A nanobody against a bacterial pyrophosphokinase

The surface covered by this nanobody lay on two helices and the adjoining loops of bacterial 2-amino-4-hydroxy-6-hydroxymethyldihydropteridine pyrophosphokinase, an enzyme of folate synthesis. It mixed small and aromatic residues with acidic and basic ones.

Target: MTTAYLGLGSNLGNRLAFLRGGRDCLRDRFDIVLKRVSAAYETAAVGGPPDSPPFLNAVLEIETRLSARDLLAACLAVEDEFGRTRPAEWAPRTLDIDILLYGDAVIAEGDLQIPHPRLHERAFVLAPLSELAPDLRHPVLHREIRALVAALPPGSVPAPLRATW

Starting nanobody: QVQLQESGGGLVQAGGSLRVSCAASGRTDDILVTAWFRQAPGKEREFLAAMLIGGTTKYGDSVRGRFTISRDYAKNSVDLQLDGLRPEDTAVYYCAAMIYFSRNYREENFDYWGQGTQVTVSS

Co-folded model of the target and the binder:
Amino acid sequence: MTTAYLGLGSNLGNRLAFLRGGRDCLRDRFDIVLKRVSAAYETAAVGGPPDSPPFLNAVLEIETRLSARDLLAACLAVEDEFGRTRPAEWAPRTLDIDILLYGDAVIAEGDLQIPHPRLHERAFVLAPLSELAPDLRHPVLHREIRALVAALPPGSVPAPLRATW
Amino acid sequence: QVQLQESGGGLVQAGGSLRVSCAASGRTDDILVTAWFRQAPGKEREFLAAMLIGGTTKYGDSVRGRFTISRDYAKNSVDLQLDGLRPEDTAVYYCAAMIYFSRNYREENFDYWGQGTQVTVSS
Repeated sequence: MTTAYLGLGSNLGNRLAFLRGGRDCLRDRFDIVLKRVSAAYETAAVGGPPDSPPFLNAVLEIETRLSARDLLAACLAVEDEFGRTRPAEWAPRTLDIDILLYGDAVIAEGDLQIPHPRLHERAFVLAPLSELAPDLRHPVLHREIRALVAALPPGSVPAPLRATW
Repeated sequence: QVQLQESGGGLVQAGGSLRVSCAASGRTDDILVTAWFRQAPGKEREFLAAMLIGGTTKYGDSVRGRFTISRDYAKNSVDLQLDGLRPEDTAVYYCAAMIYFSRNYREENFDYWGQGTQVTVSS
């Protein structure tokens, strides 16, 4: 069993319901054990078009026997269940699921990038991740998640919108 | 609480068509799946079709190709179009809602149920 952290995000439609759907679908798998769920955090779309919908973001801590590649496939299948088509990179999303960390692994294989390459820059991922695992060390940067949060620009760290969901 | 209200049932001749509609009220933001079931006299409830909040649809094997689930945005309802009706389609048709997702569309996995609407197909 390997501990992994998954980032969930939605900025289209009933965002909270999409997060709940994604969480439940992953939990229903026999090869995934859902350990902890962060609060849901709302973040404004930074640097995007003026009327971009805000995101809801959360982090799941799971244990799995799936390989990182098979975990990616599972995450993509869940996204497909809750979306009709894969949107263009710039389109709003019903549900996104990203692998943030997979044990201590460092993987750079096309569409499989672990740790997520922008994890250390993203308040909307770091805040919920720090709620669950503040003492976890980034396997490349060798810094605790709480230290990565502290390095973010002042005022960029979101507060939780919904403690349970 | 979610409340579900079916409408559109009735009597129709074999080969005919009906549209049944499901309106949800209350805490509808919690709904992940809206589905249609039916129950003929003396039978278990049978899964017919489901619509997930993202628009994905699923169908039971017995009605594939004859029944179509859709969202009616004008009525704000989830509808089931019943085409090519046969006397054996006579049943009470139930709307159901799932708040906690399960990949199995069995009766026990649905959290809320409507009262049902009778569809009767005559020879």

Both chains are numbered sequentially, without an antibody numbering scheme. Every structure and effect described here was computed, and none was confirmed by experiment. Each mutant was made from, and compared with, the incumbent, the best design up to that point.

1. The first mutant combined L52K in CDR2 with R103N in CDR3. The starting nanobody had no reliable placement on the target, so neither original residue had known partners. Predicted binding was weaker. The mutant could not be placed either, leaving no contacts to explain the difference.

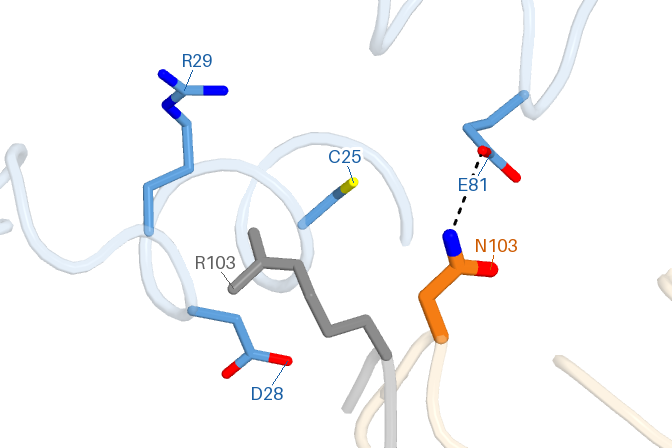
R103N near target C25, D28, R29 and E81, with the old side chain gray, the new one orange and target residues blue. Dashes in these pictures mark polar contacts in a single prediction; a bond that most other predictions lack is treated as absent in the text.

2. D29S in CDR1 and F101I in CDR3 removed a charge and an aromatic ring, again from residues without assignable contacts. This mutant underperformed the starting design in silico. Its position remained uncertain, and the cause could not be traced.

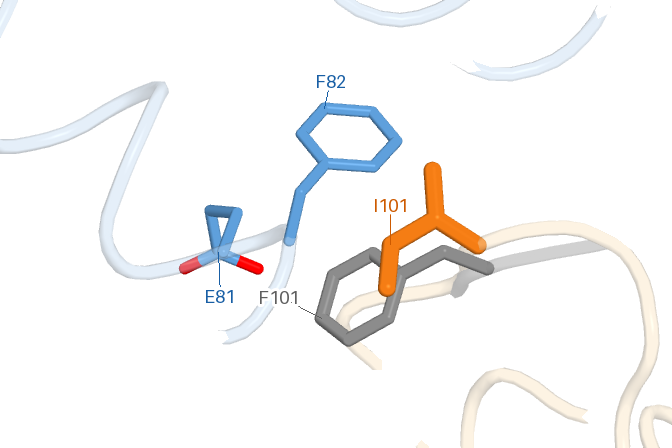
F101I near target E81 and F82, with the old binder laid onto the new pose.

3. D30E lengthened an acidic side chain in CDR1, and S102R added a positive charge to CDR3. Neither old residue had established partners. The mutant was predicted to bind far more tightly and became the incumbent. In the complex that now emerged, the backbone of E30 hydrogen-bonded to target R20, while R102 grazed target D28. These modest contacts hardly explained so large a gain; the pair may have favored loop shapes that let other residues engage.

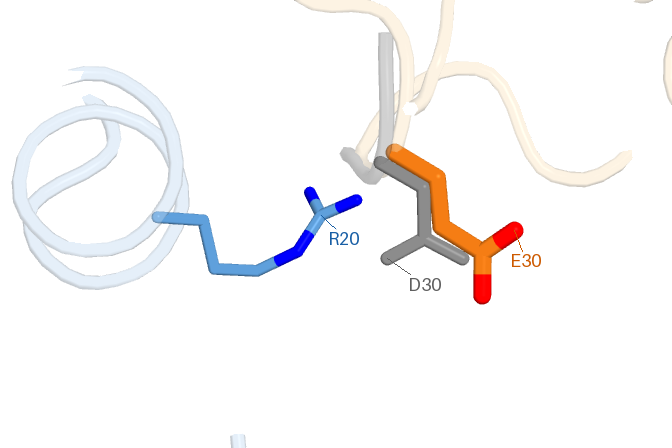
D30E beside target R20.

4. L32N and G54S introduced polar side chains into CDR1 and CDR2. L32 had rested against target A17 and G21, and G54 had brushed target F18, F82 and G83. Predicted binding was much weaker, and the complex lost its definition. Asparagine probably suited the small nonpolar patch less well than leucine, while serine may have crowded the space beside the target's rings.

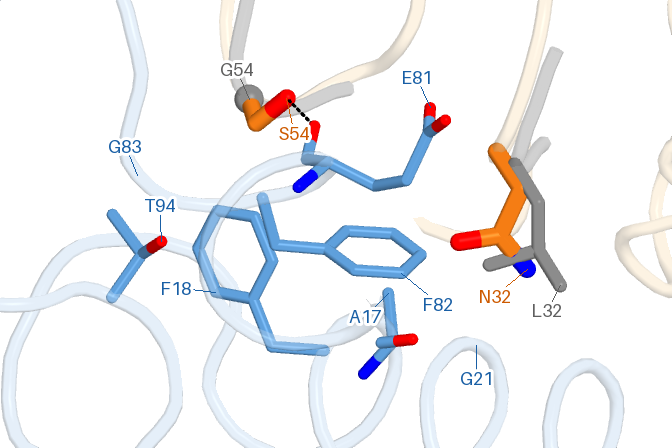
L32N and G54S with target A17, F18, G21, F82 and G83.

5. L32F enlarged the residue lying on target A17 and G21. R103Y replaced an arginine that formed a salt bridge with target D28, hydrogen-bonded to it through its own backbone, and also bonded to the backbone of target C25. The pair was expected to hurt greatly, and no dependable binding mode remained. Tyrosine cannot form a salt bridge, which offered one plausible cause, although the added bulk at position 32 could also have mattered.

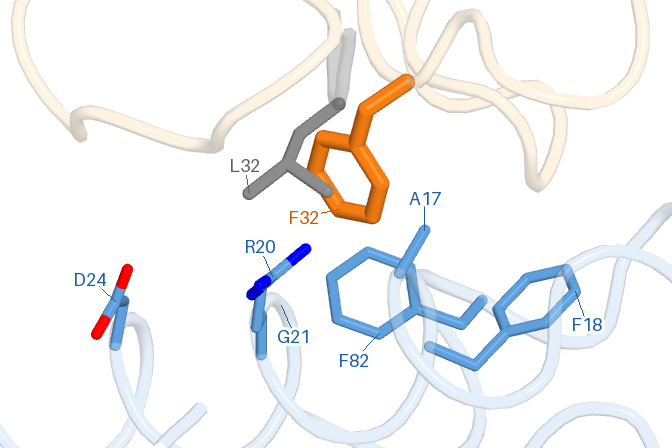
L32F among target A17, F18, R20, G21 and D24.

6. L52M accompanied G54S in CDR2, where L52 had packed against target E81 and F82 and G54 had lightly met target F18, F82 and G83. The mutant was predicted to bind far worse and could not be docked with confidence. Since methionine preserves much of leucine's character, suspicion fell on the lost glycine, though neither substitution was tested alone.

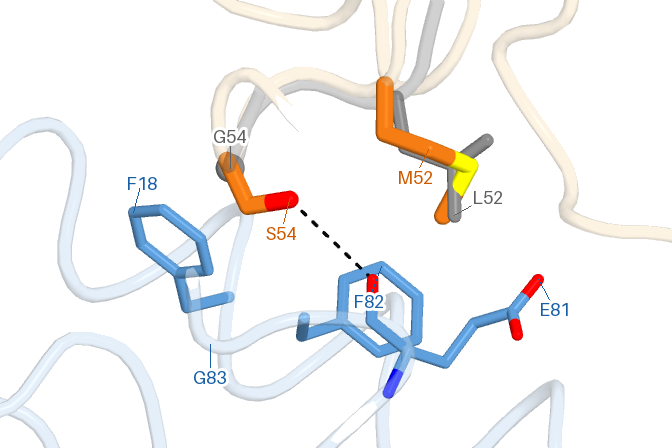
L52M and G54S with target F18, E81, F82 and G83.

7. L32R put a charge where leucine had covered target A17 and G21, and R102G removed a side chain that only skimmed target D28. This mutant heavily underperformed the incumbent in silico, with no settled orientation. Arginine may have been ill suited to a nonpolar patch beside positively charged target R20, and glycine may have loosened CDR3.

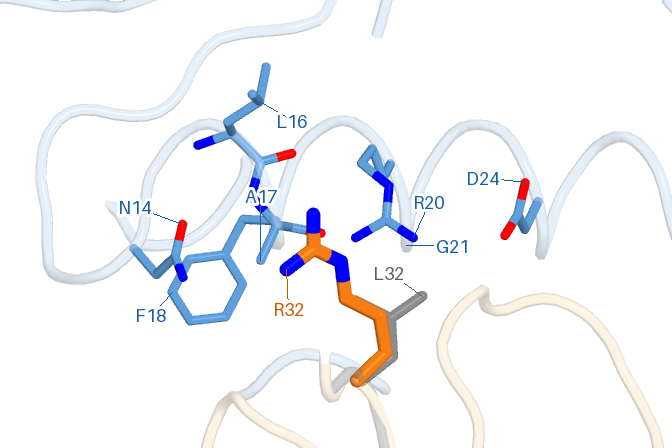
L32R near target A17, R20, G21 and D24, with the mutant laid onto the earlier design's pose.

8. L52K was paired with F101H. L52 had lain against target E81 and F82; F101 had packed against target D24, C25 and F82, with a hydrogen bond from its backbone to D24. Predicted binding was far weaker, and the interface was unresolved. Histidine, smaller and more polar, probably filled the space between the helices poorly. Any attraction between the lysine and target E81 was apparently insufficient to offset the loss.

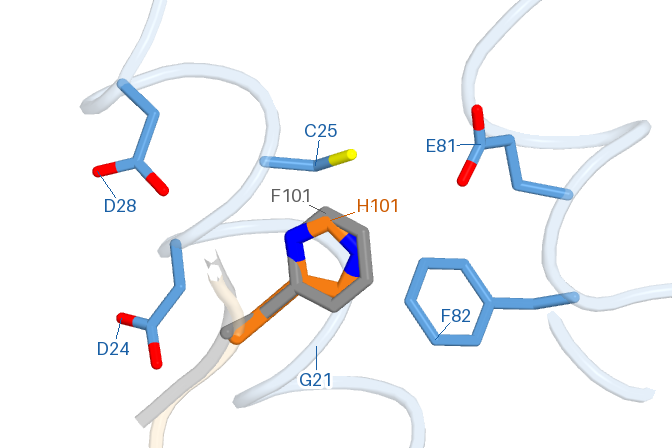
F101H among target D24, C25, E81 and F82.

9. L32Y and Y100H altered the leucine over target A17 and G21 and a CDR3 tyrosine at the fringe of target D24. Together they were expected to hurt severely. No trustworthy complex was obtained. Given how little Y100 had touched, the bulky ring at position 32 seemed the likelier cause.

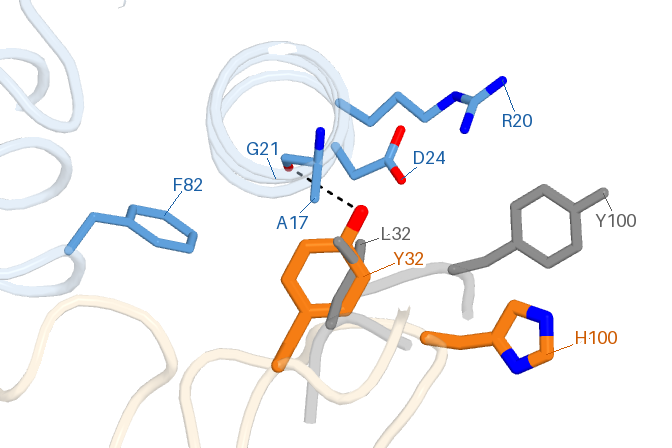
L32Y and Y100H with target A17, R20, G21 and D24.

10. I99L and Y100L changed adjacent CDR3 residues. The backbone of I99 had hydrogen-bonded to target R20, and Y100 had made marginal contact with target D24. The mutant was predicted to bind more weakly. L100 now packed against D24 and L99 grazed it, but the bonds to R20 from both position 99 and binder E30 disappeared. A shift of the loops may have cost more than the new packing supplied.

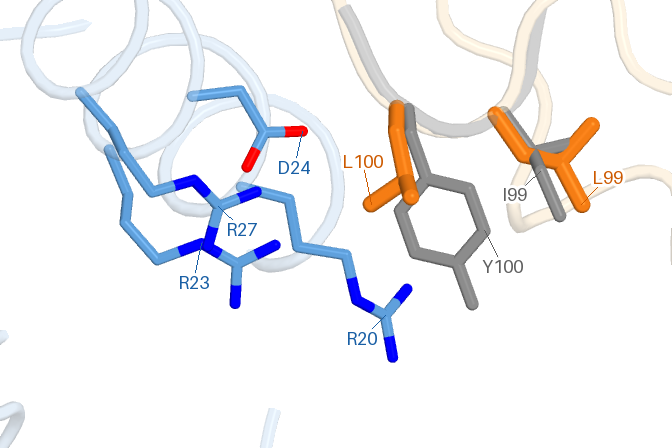
I99L and Y100L with target R20, R23, D24 and R27.

11. E30L and L32F made CDR1 more hydrophobic. E30 had bonded through its backbone to target R20, and L32 had sat on target A17 and G21. The mutant was predicted to bind much worse, and its placement became uncertain. Leucine retains the same backbone groups, so losing that bond was not inevitable. The common thread with mutant 5 was phenylalanine at position 32, perhaps too large to lie so close to the helix.

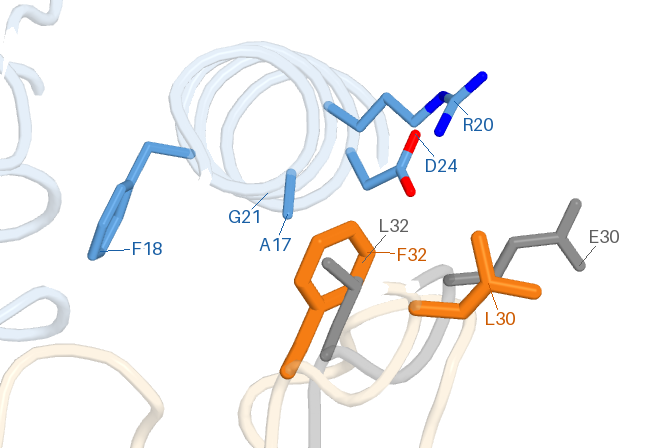
E30L and L32F with target A17, F18, R20 and G21.

12. G54L added bulk next to target F18, F82 and G83, while R103I replaced the arginine bonded to target C25 and D28. In silico, the mutant underperformed by a wide margin and had no reliable position. Crowding at position 54 and loss of the salt bridge were both credible explanations.

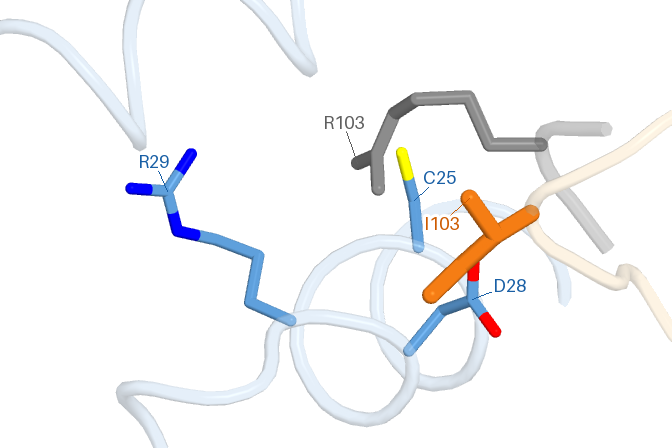
R103I near target C25, D28 and R29, with the mutant laid onto the earlier design's pose.

13. L52N and Y100T introduced smaller polar residues where leucine had packed against target E81 and F82 and tyrosine had brushed target D24. Predicted binding was far stronger, and this mutant became the incumbent. N52 hydrogen-bonded to both the side chain and the backbone of E81 while still packing against F82. T100 only grazed target D24 and R27. The short amide, able to satisfy polar groups that leucine could merely cover, was the likelier source of the gain, although it was not isolated.

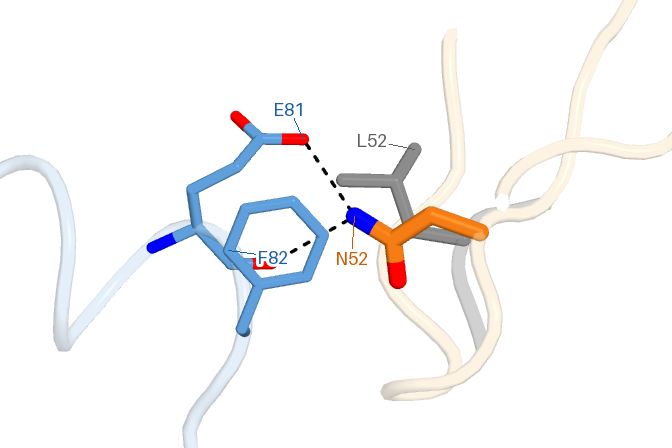
L52N beside target E81 and F82.

14. N52F and F101T replaced the asparagine that bonded to target E81 and touched F82, and the ring that now contacted target D24, C25, E81 and F82. The mutant was predicted to bind far more weakly, with no well-defined interface. Phenylalanine could not reproduce the amide's hydrogen bonds, and threonine was probably too small to bridge the two helices.

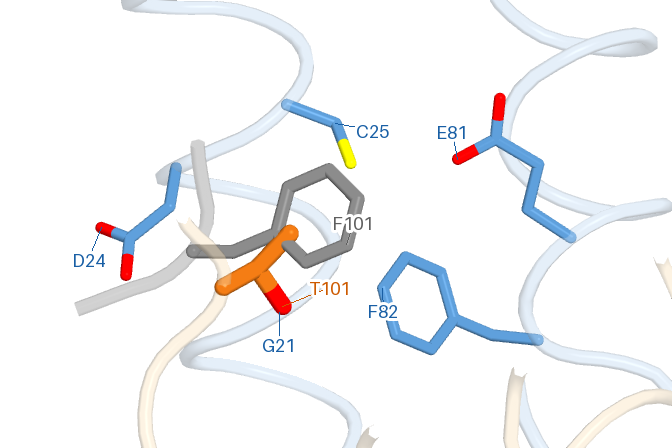
F101T among target D24, C25, E81 and F82.

15. D29Y replaced a CDR1 residue whose backbone hydrogen-bonded to target N14, and I99V shortened one that now only skimmed target D24. The combination was expected to hurt badly, and the nanobody's placement was again doubtful. The former contacts did little to explain this; either substitution may have disturbed the shape of its loop.

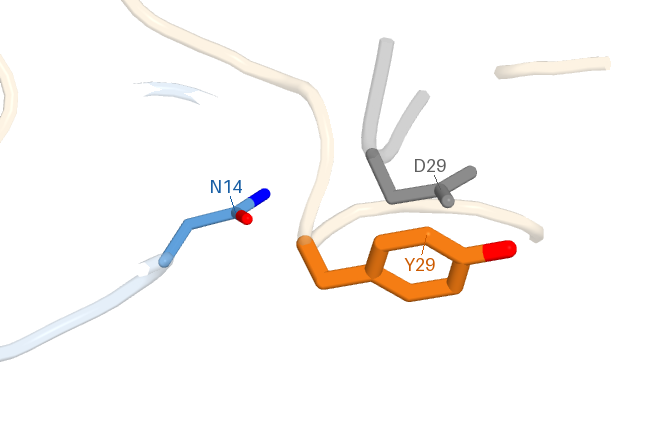
D29Y beside target N14.

The best design overall was mutant 13, which carried D30E, L52N, Y100T and S102R. It had a confidently modelled interface and was predicted to bind far better than the starting nanobody.

Final nanobody: QVQLQESGGGLVQAGGSLRVSCAASGRTDEILVTAWFRQAPGKEREFLAAMNIGGTTKYGDSVRGRFTISRDYAKNSVDLQLDGLRPEDTAVYYCAAMITFRRNYREENFDYWGQGTQVTVSS

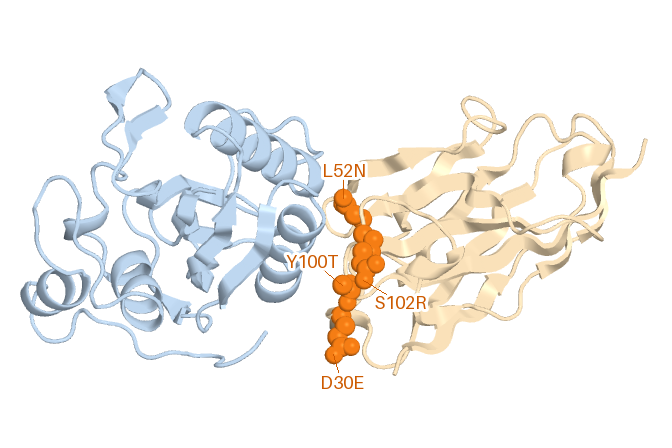
The final complex, with the target pale blue, the binder pale orange and side chains that differ from the start shown as orange spheres.

The predictions favored a nonpolar center with polar attachments around it. Binder F101 supplied a large hydrophobic ring between target D24, C25, E81 and F82, along with a backbone bond to D24. Binder L32 and I53 offered aliphatic side chains to target A17, with L32 also reaching R20 and I53 reaching F18.

At the edges, target E81 favored short hydrogen-bonding partners, binder N52 and T56. Target D28 favored a long positive side chain, binder R103, which also bonded to the backbone of target C25 and packed against target R29. The backbone of binder D29 engaged target N14. E30, R102 and T100 were worth keeping for their part in the improved mutants, though their individual roles remained unclear.

The predictions argued against polar, charged or aromatic replacements for binder L32, any added side chain at G54, smaller residues at F101, and loss of the charge at R103 or the amide at N52. Because every mutant carried two substitutions, each of these preferences remained an inference.